# Recognition of a quaternary amine transporter by a helical minibinder

The target is a bacterial ABC-type quaternary amine transporter, possibly a single domain of it.

Target sequence: MASIKFDNISFSYGDRQILKNFSLEVDDSQIMCLVGPSGCGKTTLIRCLLGFNKPSTGEIWIGDRCVFSQARRINIPPERRDVGVVFQDYAVWPHMTVLENVCYPMKKRRMPKTEVKQRAENALKQVRMSEYAGYLPSQLSGGQQQRVAIARALVSSDAVIVMDEPITNLDAKLREEMLIEIRQIQKNIGTTIFYITHDQEASLQLCDKMAIMNREGELCQLGADEDIILRPANRFVFEFIGVSNFFTLCKKGKDWCFSGNGKMVFDGKVPAQYEQAGTVDMGVRPNNITFDSASPLKAAVKRSVFLGSEYDYFVDFNGKEIRVQKNAFDANQAGTVEREGETVGLKFISPEFYPAVGKEENL

Starting binder, 78 residues: MTAFELIEKVLERVDSGKIDPDKSEKKIVEKAREIYKEVLKKVKNEDEVDEIAWKEAKKRNGNNSGFFFLLVLLLDDR

Structure prediction before any mutation:
Amino acid sequence: MASIKFDNISFSYGDRQILKNFSLEVDDSQIMCLVGPSGCGKTTLIRCLLGFNKPSTGEIWIGDRCVFSQARRINIPPERRDVGVVFQDYAVWPHMTVLENVCYPMKKRRMPKTEVKQRAENALKQVRMSEYAGYLPSQLSGGQQQRVAIARALVSSDAVIVMDEPITNLDAKLREEMLIEIRQIQKNIGTTIFYITHDQEASLQLCDKMAIMNREGELCQLGADEDIILRPANRFVFEFIGVSNFFTLCKKGKDWCFSGNGKMVFDGKVPAQYEQAGTVDMGVRPNNITFDSASPLKAAVKRSVFLGSEYDYFVDFNGKEIRVQKNAFDANQAGTVEREGETVGLKFISPEFYPAVGKEENL
Amino acid sequence: MTAFELIEKVLERVDSGKIDPDKSEKKIVEKAREIYKEVLKKVKNEDEVDEIAWKEAKKRNGNNSGFFFLLVLLLDDR
């Protein structure tokens, strides 16, 4: 098993800079999920690791092996980097059987025939495709083709597997099943997985560590998934990892009021660090807003949606549509299911505070 | 190695006989040759070569990273 290290990696397409001094370490024998919006540089970083893109600065290491260094003039060609890869588009040989596809990398390396057979059969067993060894890819579902690509990645490298949006083309039912299987395969084998996605929900089910990139290709936060969810480092991370409501508060005397309405007073505590600026952005999760008839902060229910375990409300508050979520069992048992057209009072629980837009705290 | 250089290397080895592609491999090599020709038609300076190669691969395959990875597998002859 091997770690992956990106050390001050920069890359541009012509004049358009995609990565600027990007650094990240993927720990040995763990799943690292790199998450960010489409087009933020995630795929470009993978291409640098694989040797498809040549960085203008920095170094890339796979374990103790330097595969790229600008300063040392090292640039190992892609075919010699020994990385298992799973792409969104599967990338299988269409006229080769499942078994032939899985054997292909080992045969190209001229591995002993008995070893090739044993490793290919074991990899197919790991992905539950042993019974399909004689099938052609055209006879498989998209999920089955993905399992073939995973099996091929397993035999391509004992150290590192990179997965770039591997489940995006699968239907919703198969996505959950594949995430569970990828996690089980990693636990059983102990391989290092570098998993790239724009889907934060998928990464929460999968990763040991999570790295969040912003739209500018910067690393915003790195940590355990629980820490990122519970303690987002900034507003972008807060908004990216879940549904959020954001409000600007302005100081008016000793009170903090909702922007555009000096009579709407926020009834909680704003951290003292924002007192001098006189403005702050407040983020709150939909399930951290409750309806409270005693609250002077009034809103109109526009619609409610029953989602099984929860009601999802869309309410107008201070000229803005916001989301409120309420546990359906608790709501029905208490007889407190608010209806379209009702006026409700709002109470905010455990909000998070960030510098007003364009005034982020120094990092 | 860049994306376009990967295509060039594959085509050179196939044309020189260092790689003798089978039926499945030939289809991928044919696509690489089409991309090669189209890049040469469209490129105006060397700085554009790889970006055009990625775009042409996406047009013809519906994807680009997977296509280039098959070329990597084809070149791996240790």

The target's site combines aromatic surfaces (F52, F87, W93, Y104) with charged groups (R16, R47, E79, R109). The binder lays helix 4 across it, supported by three other helices and a short tail.

All structures and effects described here come from computational prediction, and none is confirmed by experiment. Each variant is built from and compared with the incumbent, the best design so far; its mutations are carried forward only if it takes that place.

## 1. E25F and W54Q

Binder E25, in helix 2, rests against target W93 and Y104 and hydrogen-bonds to the latter. Binder W54, in helix 3, covers target R47 and F52. Given E25F and W54Q, the variant is expected to bind far less well than the incumbent.

F25 keeps only target W93, while Q54 trades its packing for a hydrogen bond to target R47. Helix 1 also loses contacts with target F52, so poorer coverage of aromatic surfaces is a likely cause.

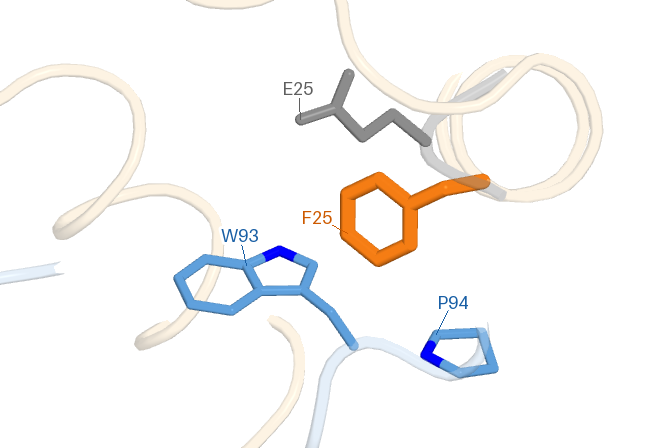
E25F near target W93 and P94, with the old binder overlaid on the new pose, the old side chain gray, the new orange and target residues blue. Each close-up shows one of several predicted models, with close polar atoms joined by dashes; only those that persist from model to model count as bonds in the text.

## 2. S24K, E25D and L75S

Binder S24 meets target H95 and M96, E25 bonds to target Y104, and L75 in helix 4 touches target E79. With S24K, E25D and L75S, predicted association is strongly disfavored.

No reliable pose emerges. Aspartate may be too short to replace glutamate, but the cause is unresolved.

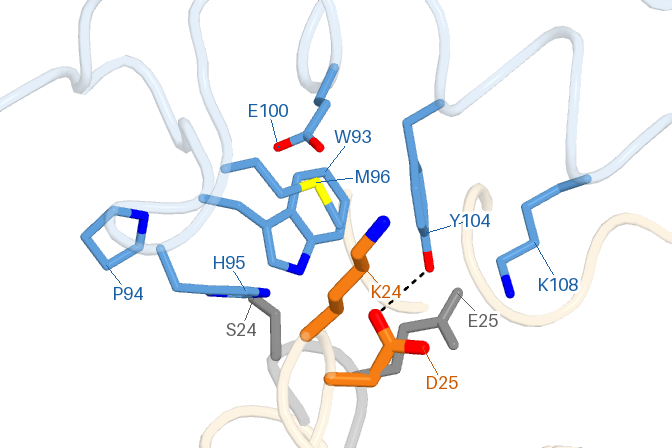
S24K and E25D near target W93, H95, M96 and Y104.

## 3. K9R and S65N

Binder K9, in helix 1, forms a salt bridge with target E79. Binder S65, in helix 4, hydrogen-bonds to target R47 and touches target F87. K9R and S65N yield a binder predicted to be tighter, which becomes the incumbent.

R9 preserves the bridge, and N65 adds a hydrogen bond to target D164. Asparagine's longer reach may help, though neither mutation is tested alone.

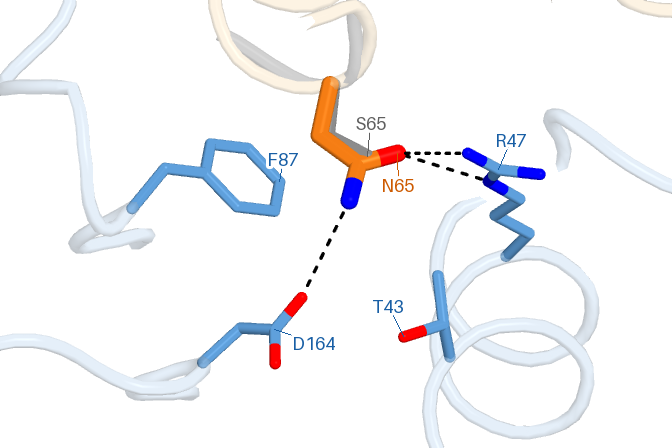
S65N among target T43, R47, F87 and D164.

## 4. A3M and G66A

Binder A3, in helix 1, shares a backbone hydrogen bond with target F52; G66, in helix 4, grazes target F87, D89 and A91. When the binder is modified through A3M and G66A, its computed affinity falls sharply.

M3 lies against target F52 without that bond, binder L6 leaves the same ring, and A66 meets target A91. Added bulk may unseat either helix.

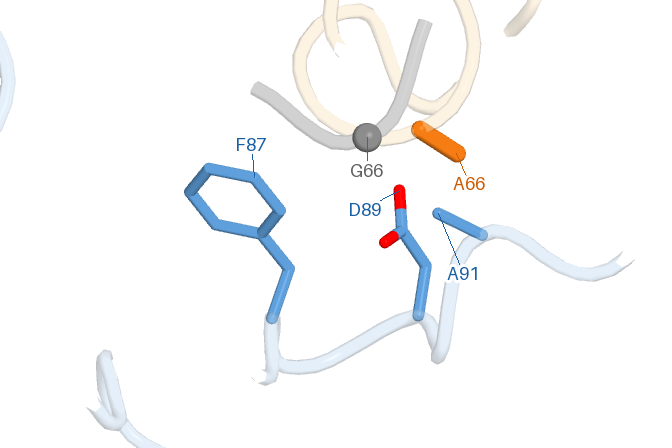
G66A beside target F87, D89 and A91.

## 5. G66M, L70Q and V72I

Along helix 4, G66 skims the surface, L70 contacts target A91 and W93, and V72 contacts target F52, P78 and E79. Introduced together, G66M, L70Q and V72I are a predicted setback for binding.

M66 reaches target A91, Q70 keeps only target W93, and I72 retains valine's partners. A polar amide may suit this nonpolar patch less well than leucine.

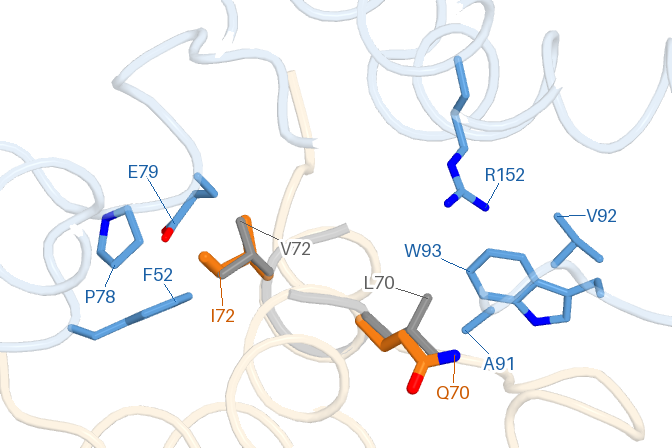
V72I and L70Q near target F52, P78, E79, A91 and W93.

## 6. R13K, E25V and L74Q

Binder R13, in helix 1, has no steady partner; E25 engages target W93 and Y104; and the backbone of L74, in helix 4, bonds to target K108. R13K, E25V and L74Q are predicted to be strongly affinity-reducing.

The binder cannot be placed with confidence. Valine's inability to reproduce glutamate's hydrogen bond is one possible cause.

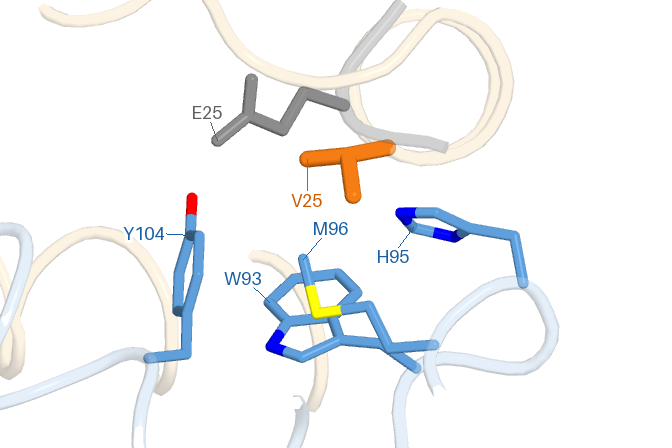
E25V near target W93, H95, M96 and Y104.

## 7. T2F, D22S and D76W

Binder T2, in helix 1, brushes target G51 and F52, and loop residue D22 brushes target M96. In the tail, D76 pairs with target R80 and R109. Given T2F, D22S and D76W, binding is expected to fall far short of the incumbent's.

F2 contacts target F52 and N75, S22 changes little, and W76 lies against target E79, K108 and R109. This packing apparently cannot repay the lost salt bridges.

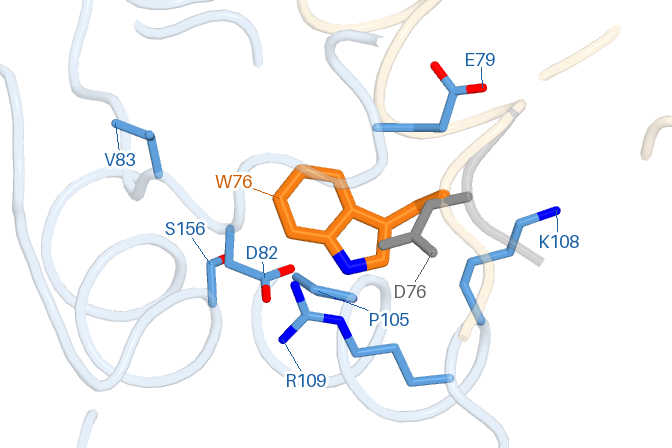
D76W near target E79, K108 and R109.

## 8. V72F, L73W and D76Q

Binder V72 touches target F52, P78 and E79; its neighbor L73 touches target Y104, P105 and R152; and D76 bridges to target arginines. For the binder carrying V72F, L73W and D76Q, modelled association is heavily disfavored.

W73 keeps leucine's partners, but F72 loses target E79 and Q76 forms no salt bridges. Binder R9 loses its bridge too. Crowding and lost charge pairing may both contribute.

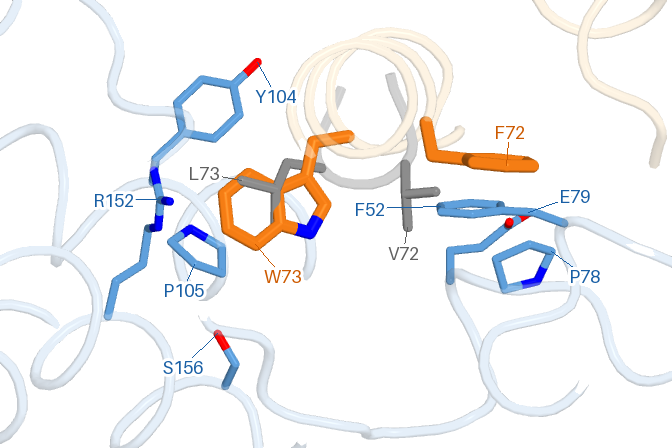
L73W and V72F near target F52, P78, Y104, P105 and R152.

## 9. R9H, K23I and G66Y

Binder R9 pairs with target E79, K23 in helix 2 leans on target H95, and G66 lies close to target F87, D89 and A91. R9H, K23I and G66Y produce a far looser predicted binder.

The pose is too uncertain to interpret, although a mostly neutral histidine would replace arginine poorly and tyrosine may not fit.

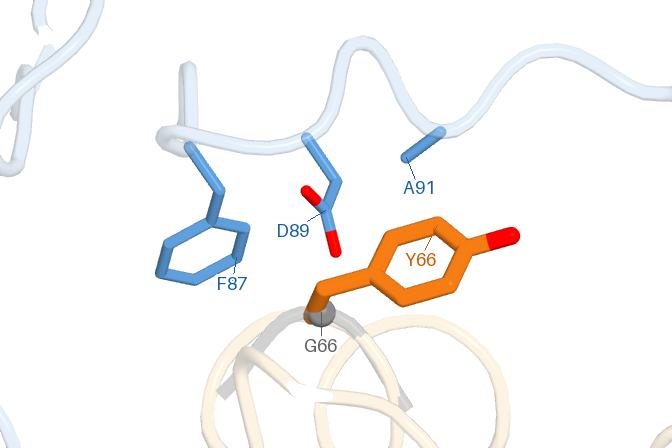
G66Y beside target F87, D89 and A91.

## 10. T2M, I28V and R60I

Binder T2 grazes target G51 and F52, I28 in helix 2 contacts target W93, and R60 in helix 3 has no lasting contact. Through T2M, I28V and R60I, predicted affinity rises, and all three are carried forward.

M2 extends over target F52, N53 and K54, V28 keeps its partner, and I60 stays unengaged. Methionine's packing is a plausible but unisolated cause. Binder N65 loses its bond to target D164, which therefore seems dispensable.

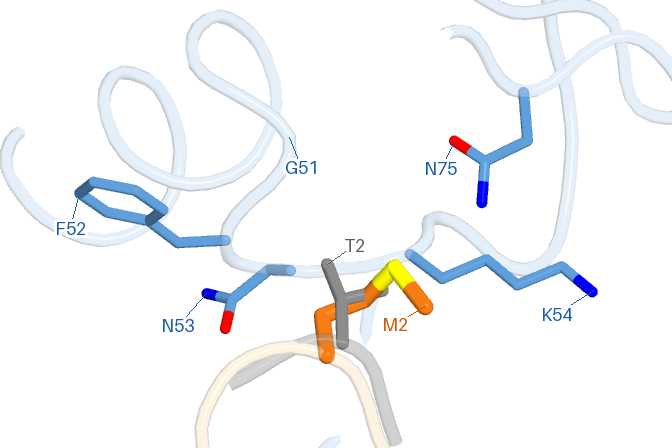
T2M beside target F52, N53 and K54.

## 11. E51N, L75S and R78V

Binder E51, in helix 3, pairs with target R16, and L75 touches target E79. The terminal R78 bridges to target D82, despite nearby positive charges. Introducing E51N, L75S and R78V is a large setback for predicted binding.

S75 keeps its contact, but N51 disengages and V78 only brushes target R80. The lost salt bridges probably outweigh any relief from repulsion.

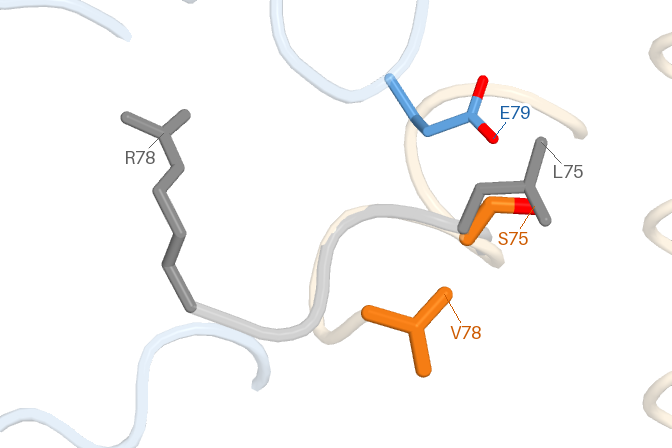
R78V and L75S near target E79, with the old binder overlaid on the new pose.

## 12. N65T, L70M and D77T

Binder N65 engages target R47 and F87, L70 covers target A91, V92 and W93, and the D77 backbone bonds to target R110. N65T, L70M and D77T rate as strongly affinity-reducing in the prediction.

No dependable pose results, so contacts cannot explain the loss.

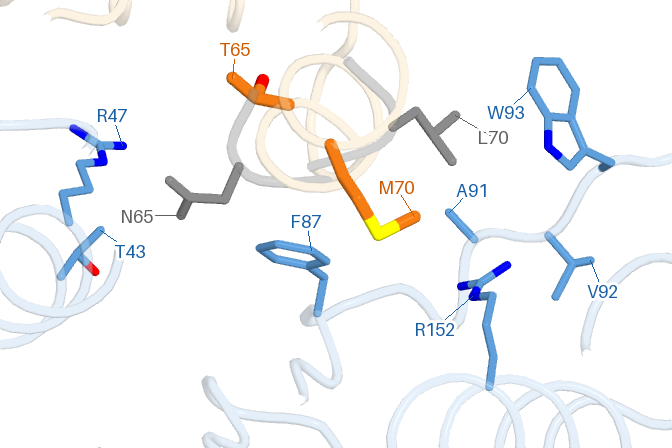
L70M and N65T near target R47, F87, A91 and W93.

## 13. R9D, D22E and E25D

Binder R9 bridges to target E79, D22 skims target M96, and E25 holds target W93 and Y104. Given R9D, D22E and E25D, the variant is expected to trail the incumbent by a wide margin.

D9 and E22 have no steady partners, and D25 scarcely reaches the rings. Charge reversal at position 9 and shortening at 25 are the likely costs.

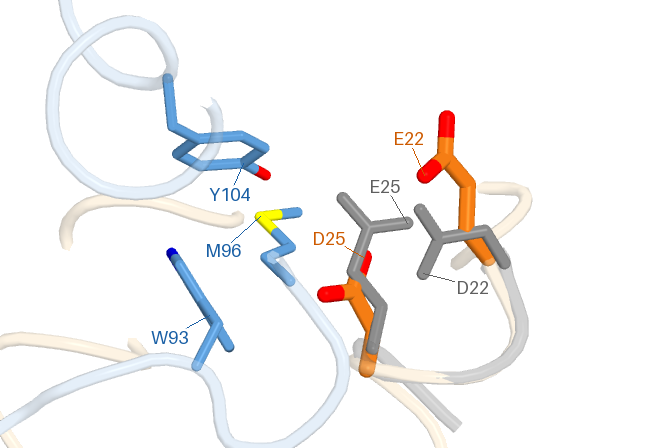
E25D and D22E near target W93, M96 and Y104.

## 14. V28L, N65W and V72R

Binder V28 touches target W93, N65 engages target R47 and F87, and V72 sits against target F52, P78 and E79. With V28L, N65W and V72R, predicted association is disfavored relative to the incumbent.

L28 keeps its partner, W65 packs broadly and bonds to target D164, and R72 bonds to the target backbone at P78 and V83. However, binder positions 64 and 65 lose their hydrogen bonds to target R47, which may outweigh these gains.

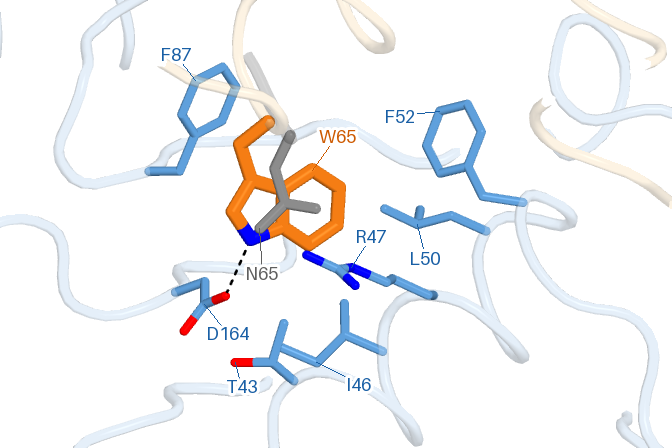
N65W among target T43, R47, F52, F87 and D164.

## 15. N64E, F69Q and L73F

In helix 4, N64 hydrogen-bonds to target R47, F69 covers target V85 and F87, and L73 meets target Y104, P105 and R152. N64E, F69Q and L73F give a binder predicted to be tighter, making it the incumbent.

E64 forms a salt bridge with target R47, Q69 bonds to the backbone of target V85, and F73 keeps leucine's partners. Better polar matching may explain the gain, but individual contributions are unknown.

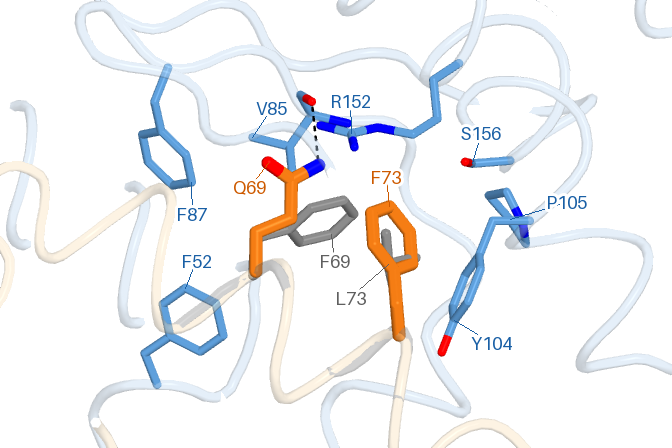
L73F and F69Q near target V85, F87, Y104, P105 and R152.

## What the target wants from a binder

Variant 15 is the best design overall, predicted to bind far better than the start. It carries T2M, K9R, I28V, R60I, N64E, S65N, F69Q and L73F.

Final sequence: MMAFELIERVLERVDSGKIDPDKSEKKVVEKAREIYKEVLKKVKNEDEVDEIAWKEAKKINGNENGFFQLLVFLLDDR

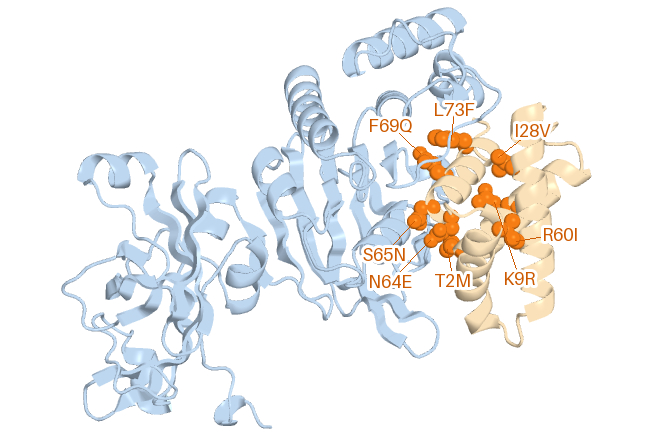
The final complex, with the target pale blue, the binder pale orange and side chains that differ from the start as orange spheres.

The predictions favor a helix 4 of mixed chemistry. Its nonpolar F68, L70, V72 and F73 cover the target around F52, W93 and Y104, while its polar E64, N65 and Q69 satisfy target R47 and the target backbone. Binder M2, L6 and W54 also surround target F52, and helix 2 supplies E25, long and polar enough to pack against target W93 and bond to target Y104.

Complementary charges complete the interface: binder R9, E51, D76 and R78 pair with target E79, R16, R109 and D82, respectively.

The predictions disfavor variants that remove those charges, replace binder E25 or L70, or enlarge binder A3, G66 or V72. Because mutations always come in groups, these preferences are inferences. Taken together, they favor adding packing only where salt bridges and the hydrogen bonds to target R47, F52 and Y104 are preserved.